Reading the interface of a minibinder against a winged helix-turn-helix regulator

The starting design is a helical minibinder of 70 residues that rests its second and third helices against a winged helix-turn-helix transcriptional regulator from Micrococcales. Every structure and outcome here is a model's prediction, not an experimental result.

Target sequence: MVQLAESDGPTAFDAFSAMCPSQSVLRDLTGRWVPLVMIALDDGSTRFGEIHRRIGGSNERMIAQTLRMLEVDGFVERAMDEGRPAYRLTEGGRQVTARYRDLIEALYSHLAVQDTGSEMTRGSAESSSQQVGHPGSVKHPARSRR

Starting binder: MTALEYAQAVRANFDPDDPDVQSDLNDVIILMAGGEDEDEMYEALLRIMLESTNPDIRAEGEERLAALRA

In silico complex, binder last:
């Protein structure tokens, strides 16, 4: 069980309860582009165009919607910098972003284990060479890309 | 003409060297349409116009910015 609702304080949060506001905020945080938008801000991007460009495959409407939602939930703030909109994480946003970096790092480790496991399975089996017959995409000659 | 209508007219002829700047213009227009502070977004629009490759748009942005600061 995740560490929830261990509370001696005046408010106990329980993300498994539909009556708790943390459930709707958690759902907002599962938005498709949320981790990448927050990490871009944490890396120092402040302008909408830079944020959008750094996230391959996104579209402007979805990024704008993501930023507005994060503002409403208190994870992002917008200010004017030299007369133009600039976006930054709040303290709560930085805390959440640190957890997203951990999540992505765990994802990378998981993918690396899958690759190694697939490689070991194929390597031990000239008997099960399903992918190797050619160059794979997870690996195959992508090493020389420019 | 409202600030939003003006911004949309600017976008129709806007041509920046940097596609990030085009996206910044689109963000300002979205913010205007959402009811954000029109005076601040109008100034942001004018500053973005200075980055257009269209000299008429740059000149209009410079003129209007000077008028704001007078």
């Amino acid at each position: 069980m995740v560490q929830l609702a261990e509370s001696d304080g005046p408010t106990a949060f329980d993300a498994f309860s539909a009556m708790c506001p943390s459930q709707s905020v958690l759902r907002d945080l599962t938005g498709r582009w949320v981790p990448l938008v927050m990490i871009a801000l944490d890396d120092g991007s402040t302008r909408f165009g830079e944020i959008h460009r750094r996230i391959g495959g996104s579209n402007e409407r979805m990024i704008a919607q993501t930023l507005r939602m994060l503002e409403v939930d208190g994870f992002v703030e917008r200010a004017m910098d030299e007369g133009r909109p600039a976006y930054r994480l709040t303290e709560g946003g930085r805390q959440v972003t640190a957890r997203y970096r951990d999540l992505i790092e765990a994802l990378y480790s998981h993918l690396a284990v899958q690759d190694t496991g697939s490689e070991m399975t194929r390597g031990s089996a000239e008997s099960s060479s399903q992918q190797v017959g050619h160059p794979g995409s997870v690996k195959h000659p992508a090493r020389s890309r420019r | 003409m409202t600030a939003l209508e003006y911004a949309q007219a600017v976008r129709a002829n806007f041509d920046p060297d940097d596609p990030d700047v085009q996206s910044d213009l689109n963000d300002v227009i979205i913010l205007m349409a959402g009811g954000e502070d029109e005076d601040e977004m109008y100034e942001a629009l004018l500053r973005i116009m200075l980055e257009s490759t269209n000299p008429d748009i740059r000149a209009e942005g410079e003129e209007r910015l000077a008028a704001l600061r007078a």

The binder's helix 2 lies across target residues F48, G49, R53, E60 and A64, all in helices, and reaches the strands carrying R78, R84, P85 and Y87. The following binder loop also meets target R78, while helix 3 sits against the target's M80 to P85 stretch. Mutations always refer to the binder, and each variant is compared with the parent sequence, meaning the best design so far.

Should D20S be considered a gain-of-binding variant? No, it is predicted to lose a great deal of binding. In helix 2, D20 rests against target G49 and forms a salt bridge with target R53. With serine, the binder cannot be placed reliably, plausibly because a short, neutral side chain cannot replace that charge pair.

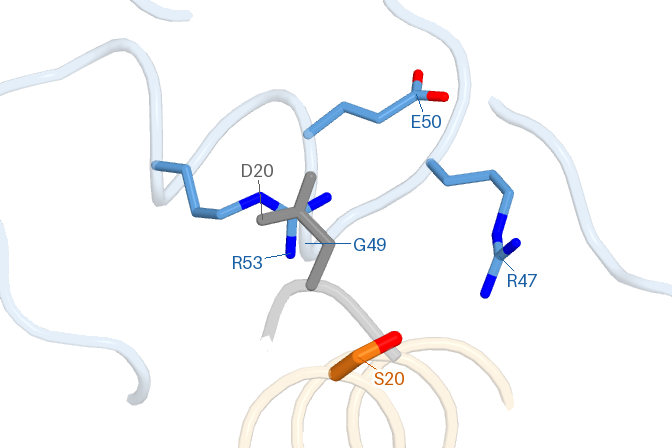
D20S near target R47, G49, E50 and R53, with the old side chain in gray, the new one in orange and target residues in blue. These views use one predicted model apiece and draw its polar contacts as dashes; the discussion ignores those that don't recur across predictions.

What does N26A+D27N+L31N+E36R do to binding? It weakens predicted binding severely. In the parent sequence, N26 and D27 of helix 2 hydrogen-bond to target E60 and Y87 respectively, while L31 and the loop residue E36 meet target R78. The variant has no dependable placement. Turning E36's salt bridge into a meeting of positive charges looks unfavorable, but no single mutation can be blamed.

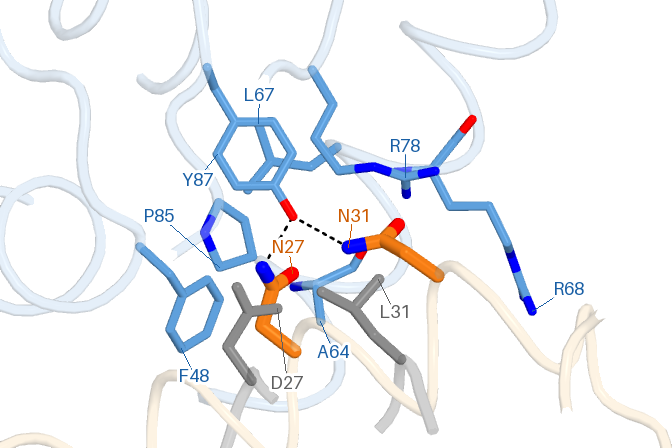
D27N and L31N among target residues including F48, R78, P85 and Y87.

Is R47Q harmful or helpful? Harmful, according to the prediction. The binder's R47, in helix 3, hydrogen-bonds to the backbone of target E82 and lies along target E82, G83 and R84. Glutamine leaves the docking uncertain, perhaps because it gives up those contacts without a well-placed substitute.

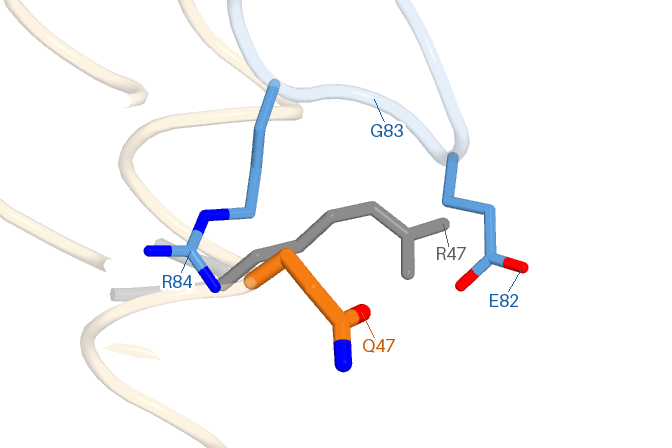
R47Q laid onto the parent sequence's pose, beside target E82, G83 and R84.

Is the binder worse after D24E than the parent sequence is? Yes, it is expected to bind far worse. D24 in helix 2 hydrogen-bonds to the backbone of target G49 and pairs with target R84. Glutamate keeps the charge, yet no convincing complex emerges, suggesting that an extra methylene puts the carboxylate out of register with these partners.

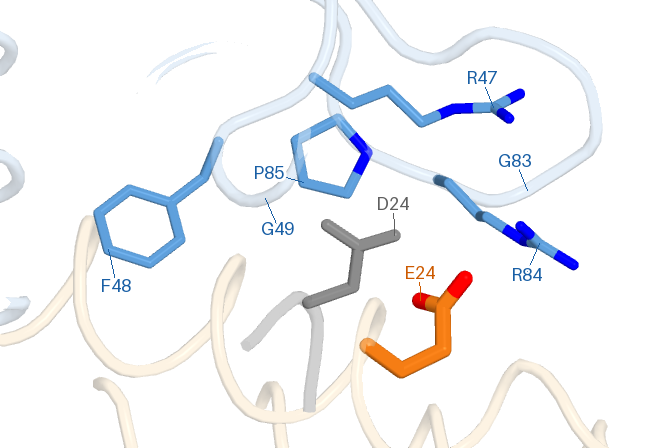
D24E with nearby target residues, including F48, G49 and R84.

Does V28I count as a gain-of-binding variant? No, modelled binding drops sharply. V28 in helix 2 sits against target P85, and the isoleucine variant finds no clear binding position. There may be too little room beside the proline ring for even one more carbon.

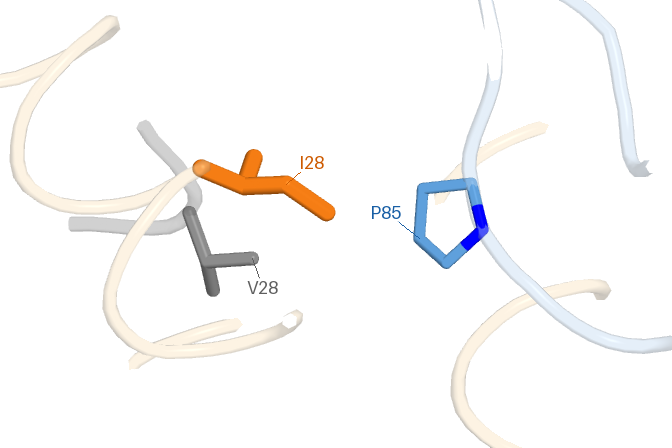
V28I beside target P85.

What does M41W do to binding? It greatly weakens computed binding. M41 in helix 3 nestles against target M80 and P85, whereas tryptophan leaves the complex unresolved. A flexible methionine probably fits a space that a broad, rigid ring cannot.

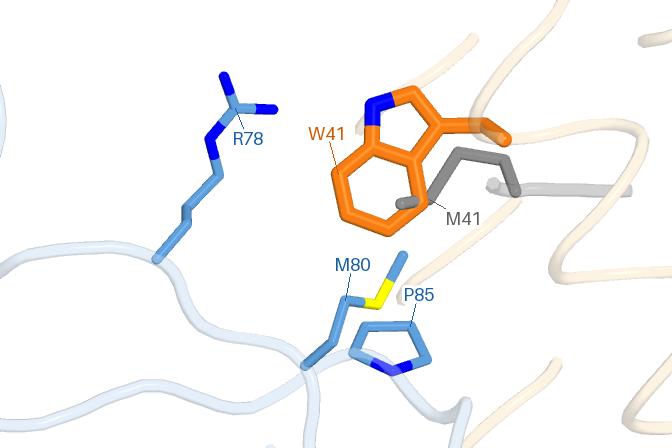
M41W with target R78, M80 and P85.

Is R47N harmful or helpful? Very helpful, the prediction says, and this variant becomes the parent sequence. Where arginine bonded to the backbone of target E82, asparagine bonds to that of target G83. Elsewhere, binder L31 loses contact with target P85. Since glutamine also removes the charge and fared worse, the likely advantage is the shorter amide's fit to this target loop.

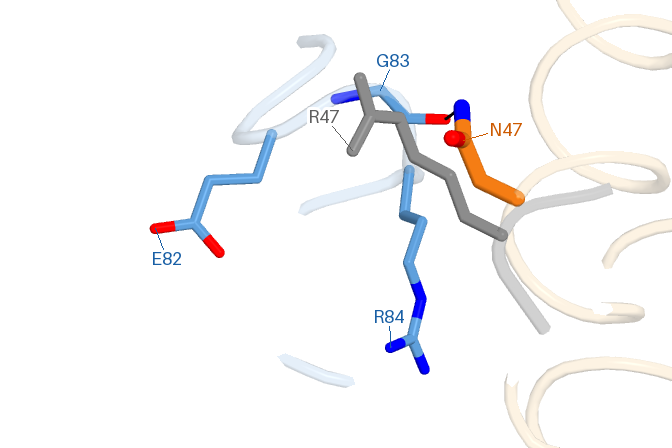
R47N beside target E82, G83 and R84.

Is the binder worse after S23R? Yes, it is predicted to bind much worse. S23 in helix 2 tucks against target F48 and hydrogen-bonds to target E60. Arginine might seem a natural partner for that glutamate, but it yields no trustworthy arrangement, possibly because it is too large for the site.

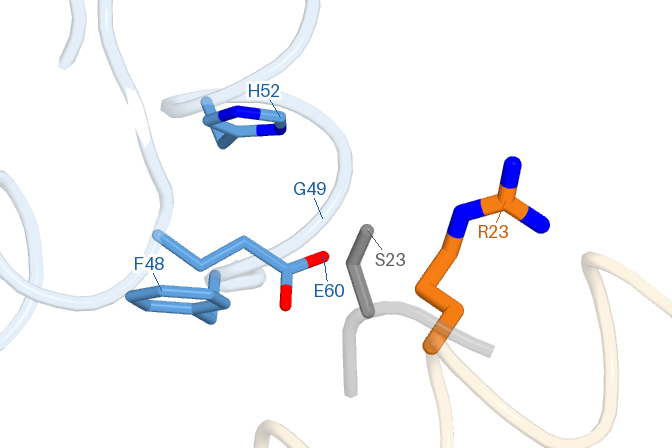
S23R laid onto the parent sequence's pose, with target F48, G49, H52 and E60.

Should D27E be considered a gain-of-binding variant? Yes, it gains predicted binding and is carried forward. Like aspartate, the glutamate in helix 2 lies against target F48 and Y87 and hydrogen-bonds to the tyrosine. Meanwhile, binder V28 parts from target P85, and binder L31 from target R78. Longer reach may improve the hydrogen bond's geometry, but the contacts alone do not explain the gain.

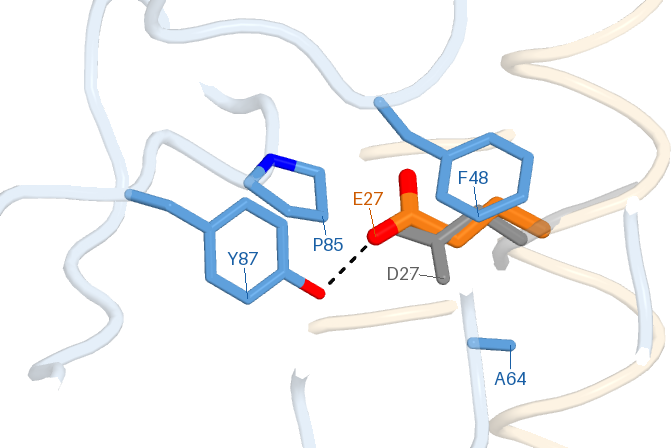
D27E with target F48, A64, P85 and Y87.

What does I30M+M32L+G34E+I57V do to binding? It strengthens modelled binding, and all four mutations join the parent sequence. In helix 2, I30 touched only target A64, while methionine also reaches target F48 and E60. The new E34 grazes target R68, and binder L31 regains target R78. Binder positions 32 and 57, the latter in helix 4, make no lasting target contact before or after. Methionine's wider packing is an appealing explanation, though no variant isolates it.

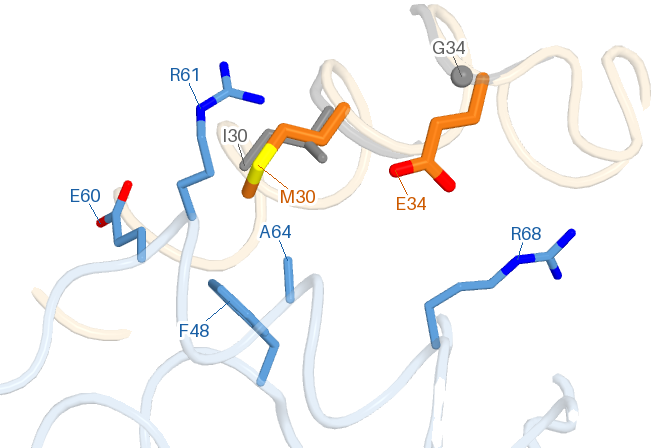
I30M and G34E with target F48, E60, R61, A64 and R68.

Is A9Q harmful or helpful? Neither, by the prediction, so the parent sequence stays. This position lies in helix 1, away from the interface, and neither side chain engages the target.

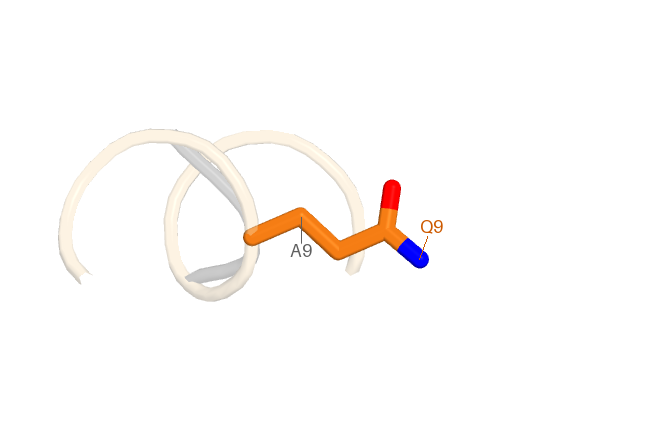
A9Q, with no target residue close enough to be drawn.

Is the binder worse after E51L than the parent sequence is? No, it is expected to bind about the same, and leucine is not adopted. E51 in helix 3 began with a salt bridge to target R84 but by now only brushes it. Leucine leans on that arginine, and binder N47 gains packing against target G83. The added packing may simply offset the lost charge attraction.

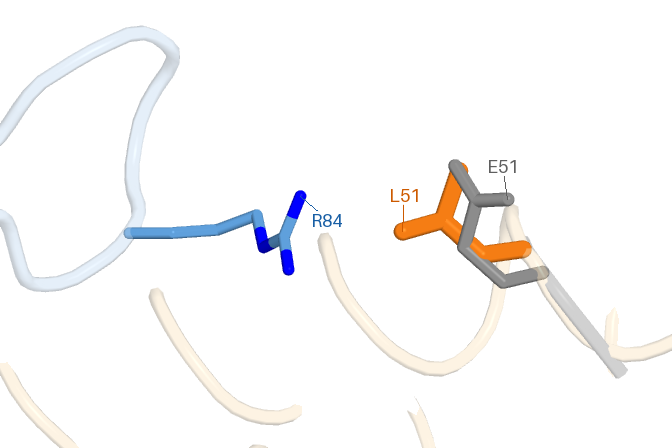
E51L beside target R84.

Does S23E count as a gain-of-binding variant? No, it suffers a large predicted loss. Serine's hydrogen-bond partner, target E60, would now face another negative charge, and the binder has no settled position. Because arginine also fared badly here, size probably matters as well as any repulsion.

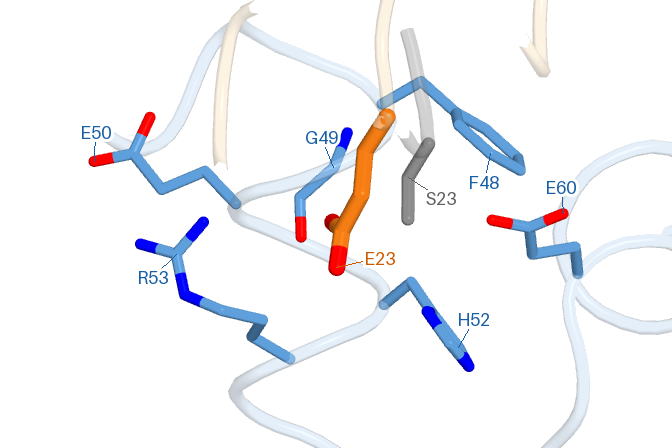
S23E among target residues including F48, H52, R53 and E60.

What does E27V do to binding? It weakens computed binding drastically. Valine cannot make glutamate's hydrogen bond to target Y87 and may be too short to pack well against target F48. No reliable complex is found, consistent with this position needing both reach and a polar tip.

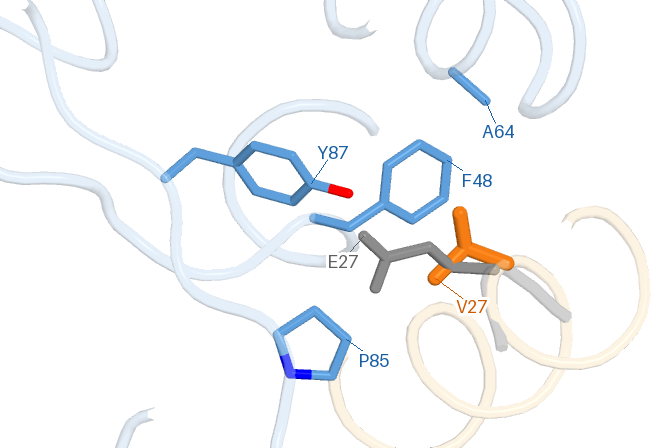
E27V with target F48, A64, P85 and Y87.

Is E34A harmful or helpful? Apparently neither, as predicted binding holds steady, and E34 stays. Alanine gives up the glancing contact between helix 2 and target R68 at no evident cost. This suggests that the glutamate's charge contributed little to the earlier combined gain.

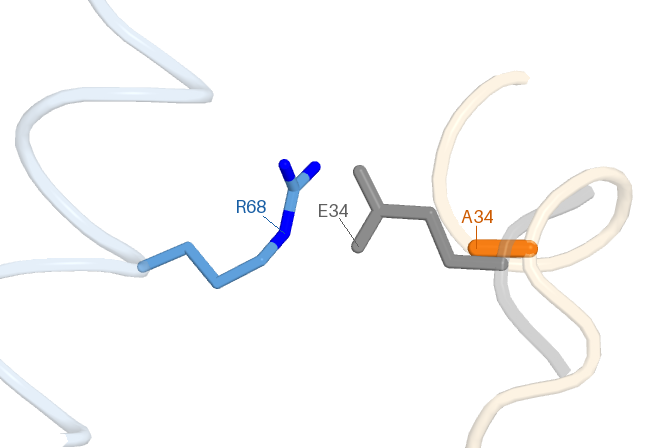
E34A beside target R68.

Is the binder worse after E36D+E43Q+A44S+E51I? Yes, its modelled binding is far worse. In the loop, E36 by now forms salt bridges with target R68 and R78, and the shorter aspartate keeps only R78. In helix 3, A44 packs against target P85, whereas serine hydrogen-bonds to the backbone of target G83. Binder positions 43 and 51 still only skim target G83 and R84 respectively. Binder N47 gains packing against target G83, while binder L31 loses target R78. The lost salt bridge and nonpolar contacts may outweigh the additions, but the mutations' effects cannot be separated.

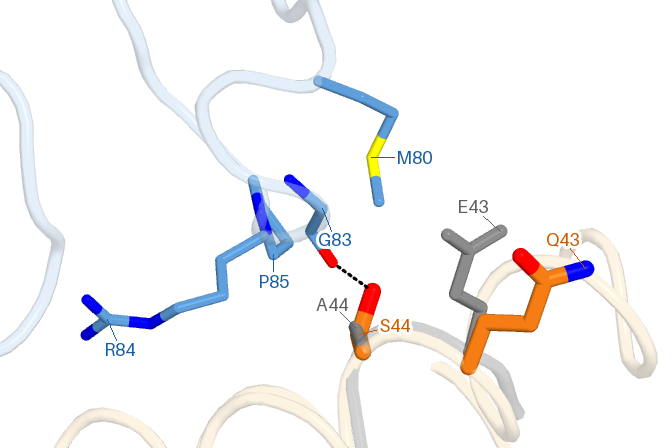
A44S and E43Q with target M80, G83, R84 and P85.

Should L31W+E40A+A44G+I48F be considered a gain-of-binding variant? No, predicted binding falls steeply. In the parent sequence, L31 of helix 2 meets target R78, while E40, A44 and I48 of helix 3 meet target M80, P85 and R84 in turn. The variant cannot be docked with any certainty. The aromatic rings may crowd the interface, the smaller residues may leave gaps, and glycine may loosen the helix, though which matters most is unknown.

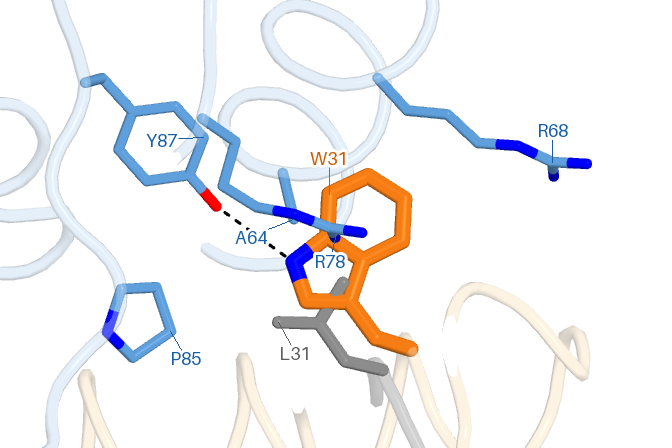
L31W with target A64, R68, R78, P85 and Y87.

The best design overall carries D27E+I30M+M32L+G34E+R47N+I57V. It has a confidently modelled interface and is predicted to bind far better than the starting design.

Final binder: MTALEYAQAVRANFDPDDPDVQSDLNEVIMLLAEGEDEDEMYEALLNIMLESTNPDVRAEGEERLAALRA

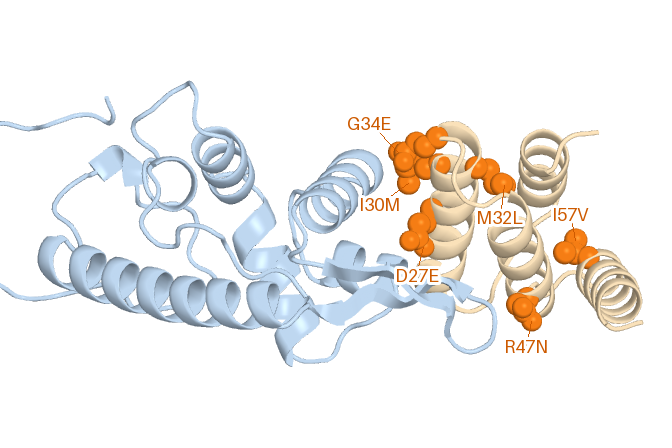
The whole final complex, with the target in pale blue, the binder in pale orange and side chains that differ from the start as orange spheres.

What, then, does this target want from a binder? The predictions favor acidic side chains of the right length facing its arginines: binder D20 at target R53, D24 at target R84 and the G49 backbone, and E36 at target R68 and R78. Around target F48, they favor a small, polar S23 that joins binder N26 in bonding to target E60, and a glutamate at binder position 27 that bonds to target Y87. A flexible M30 also suits this patch, though its support comes only from a combined variant.

Along the target's strands and the loop between them, the predictions favor the short amide of binder N47 bonding to the target G83 backbone, with modest nonpolar side chains nearby at binder V28 and M41 and, less certainly, L31, A44 and I48. Binder positions 9, 34 and 51 tolerate the substitutions tried. The changes to avoid in the binder are removing the charge at 20, lengthening the acid at 24, placing a large charged residue at 23, using valine at 27 or glutamine at 47, and adding bulk at 28 or 41 beside target P85.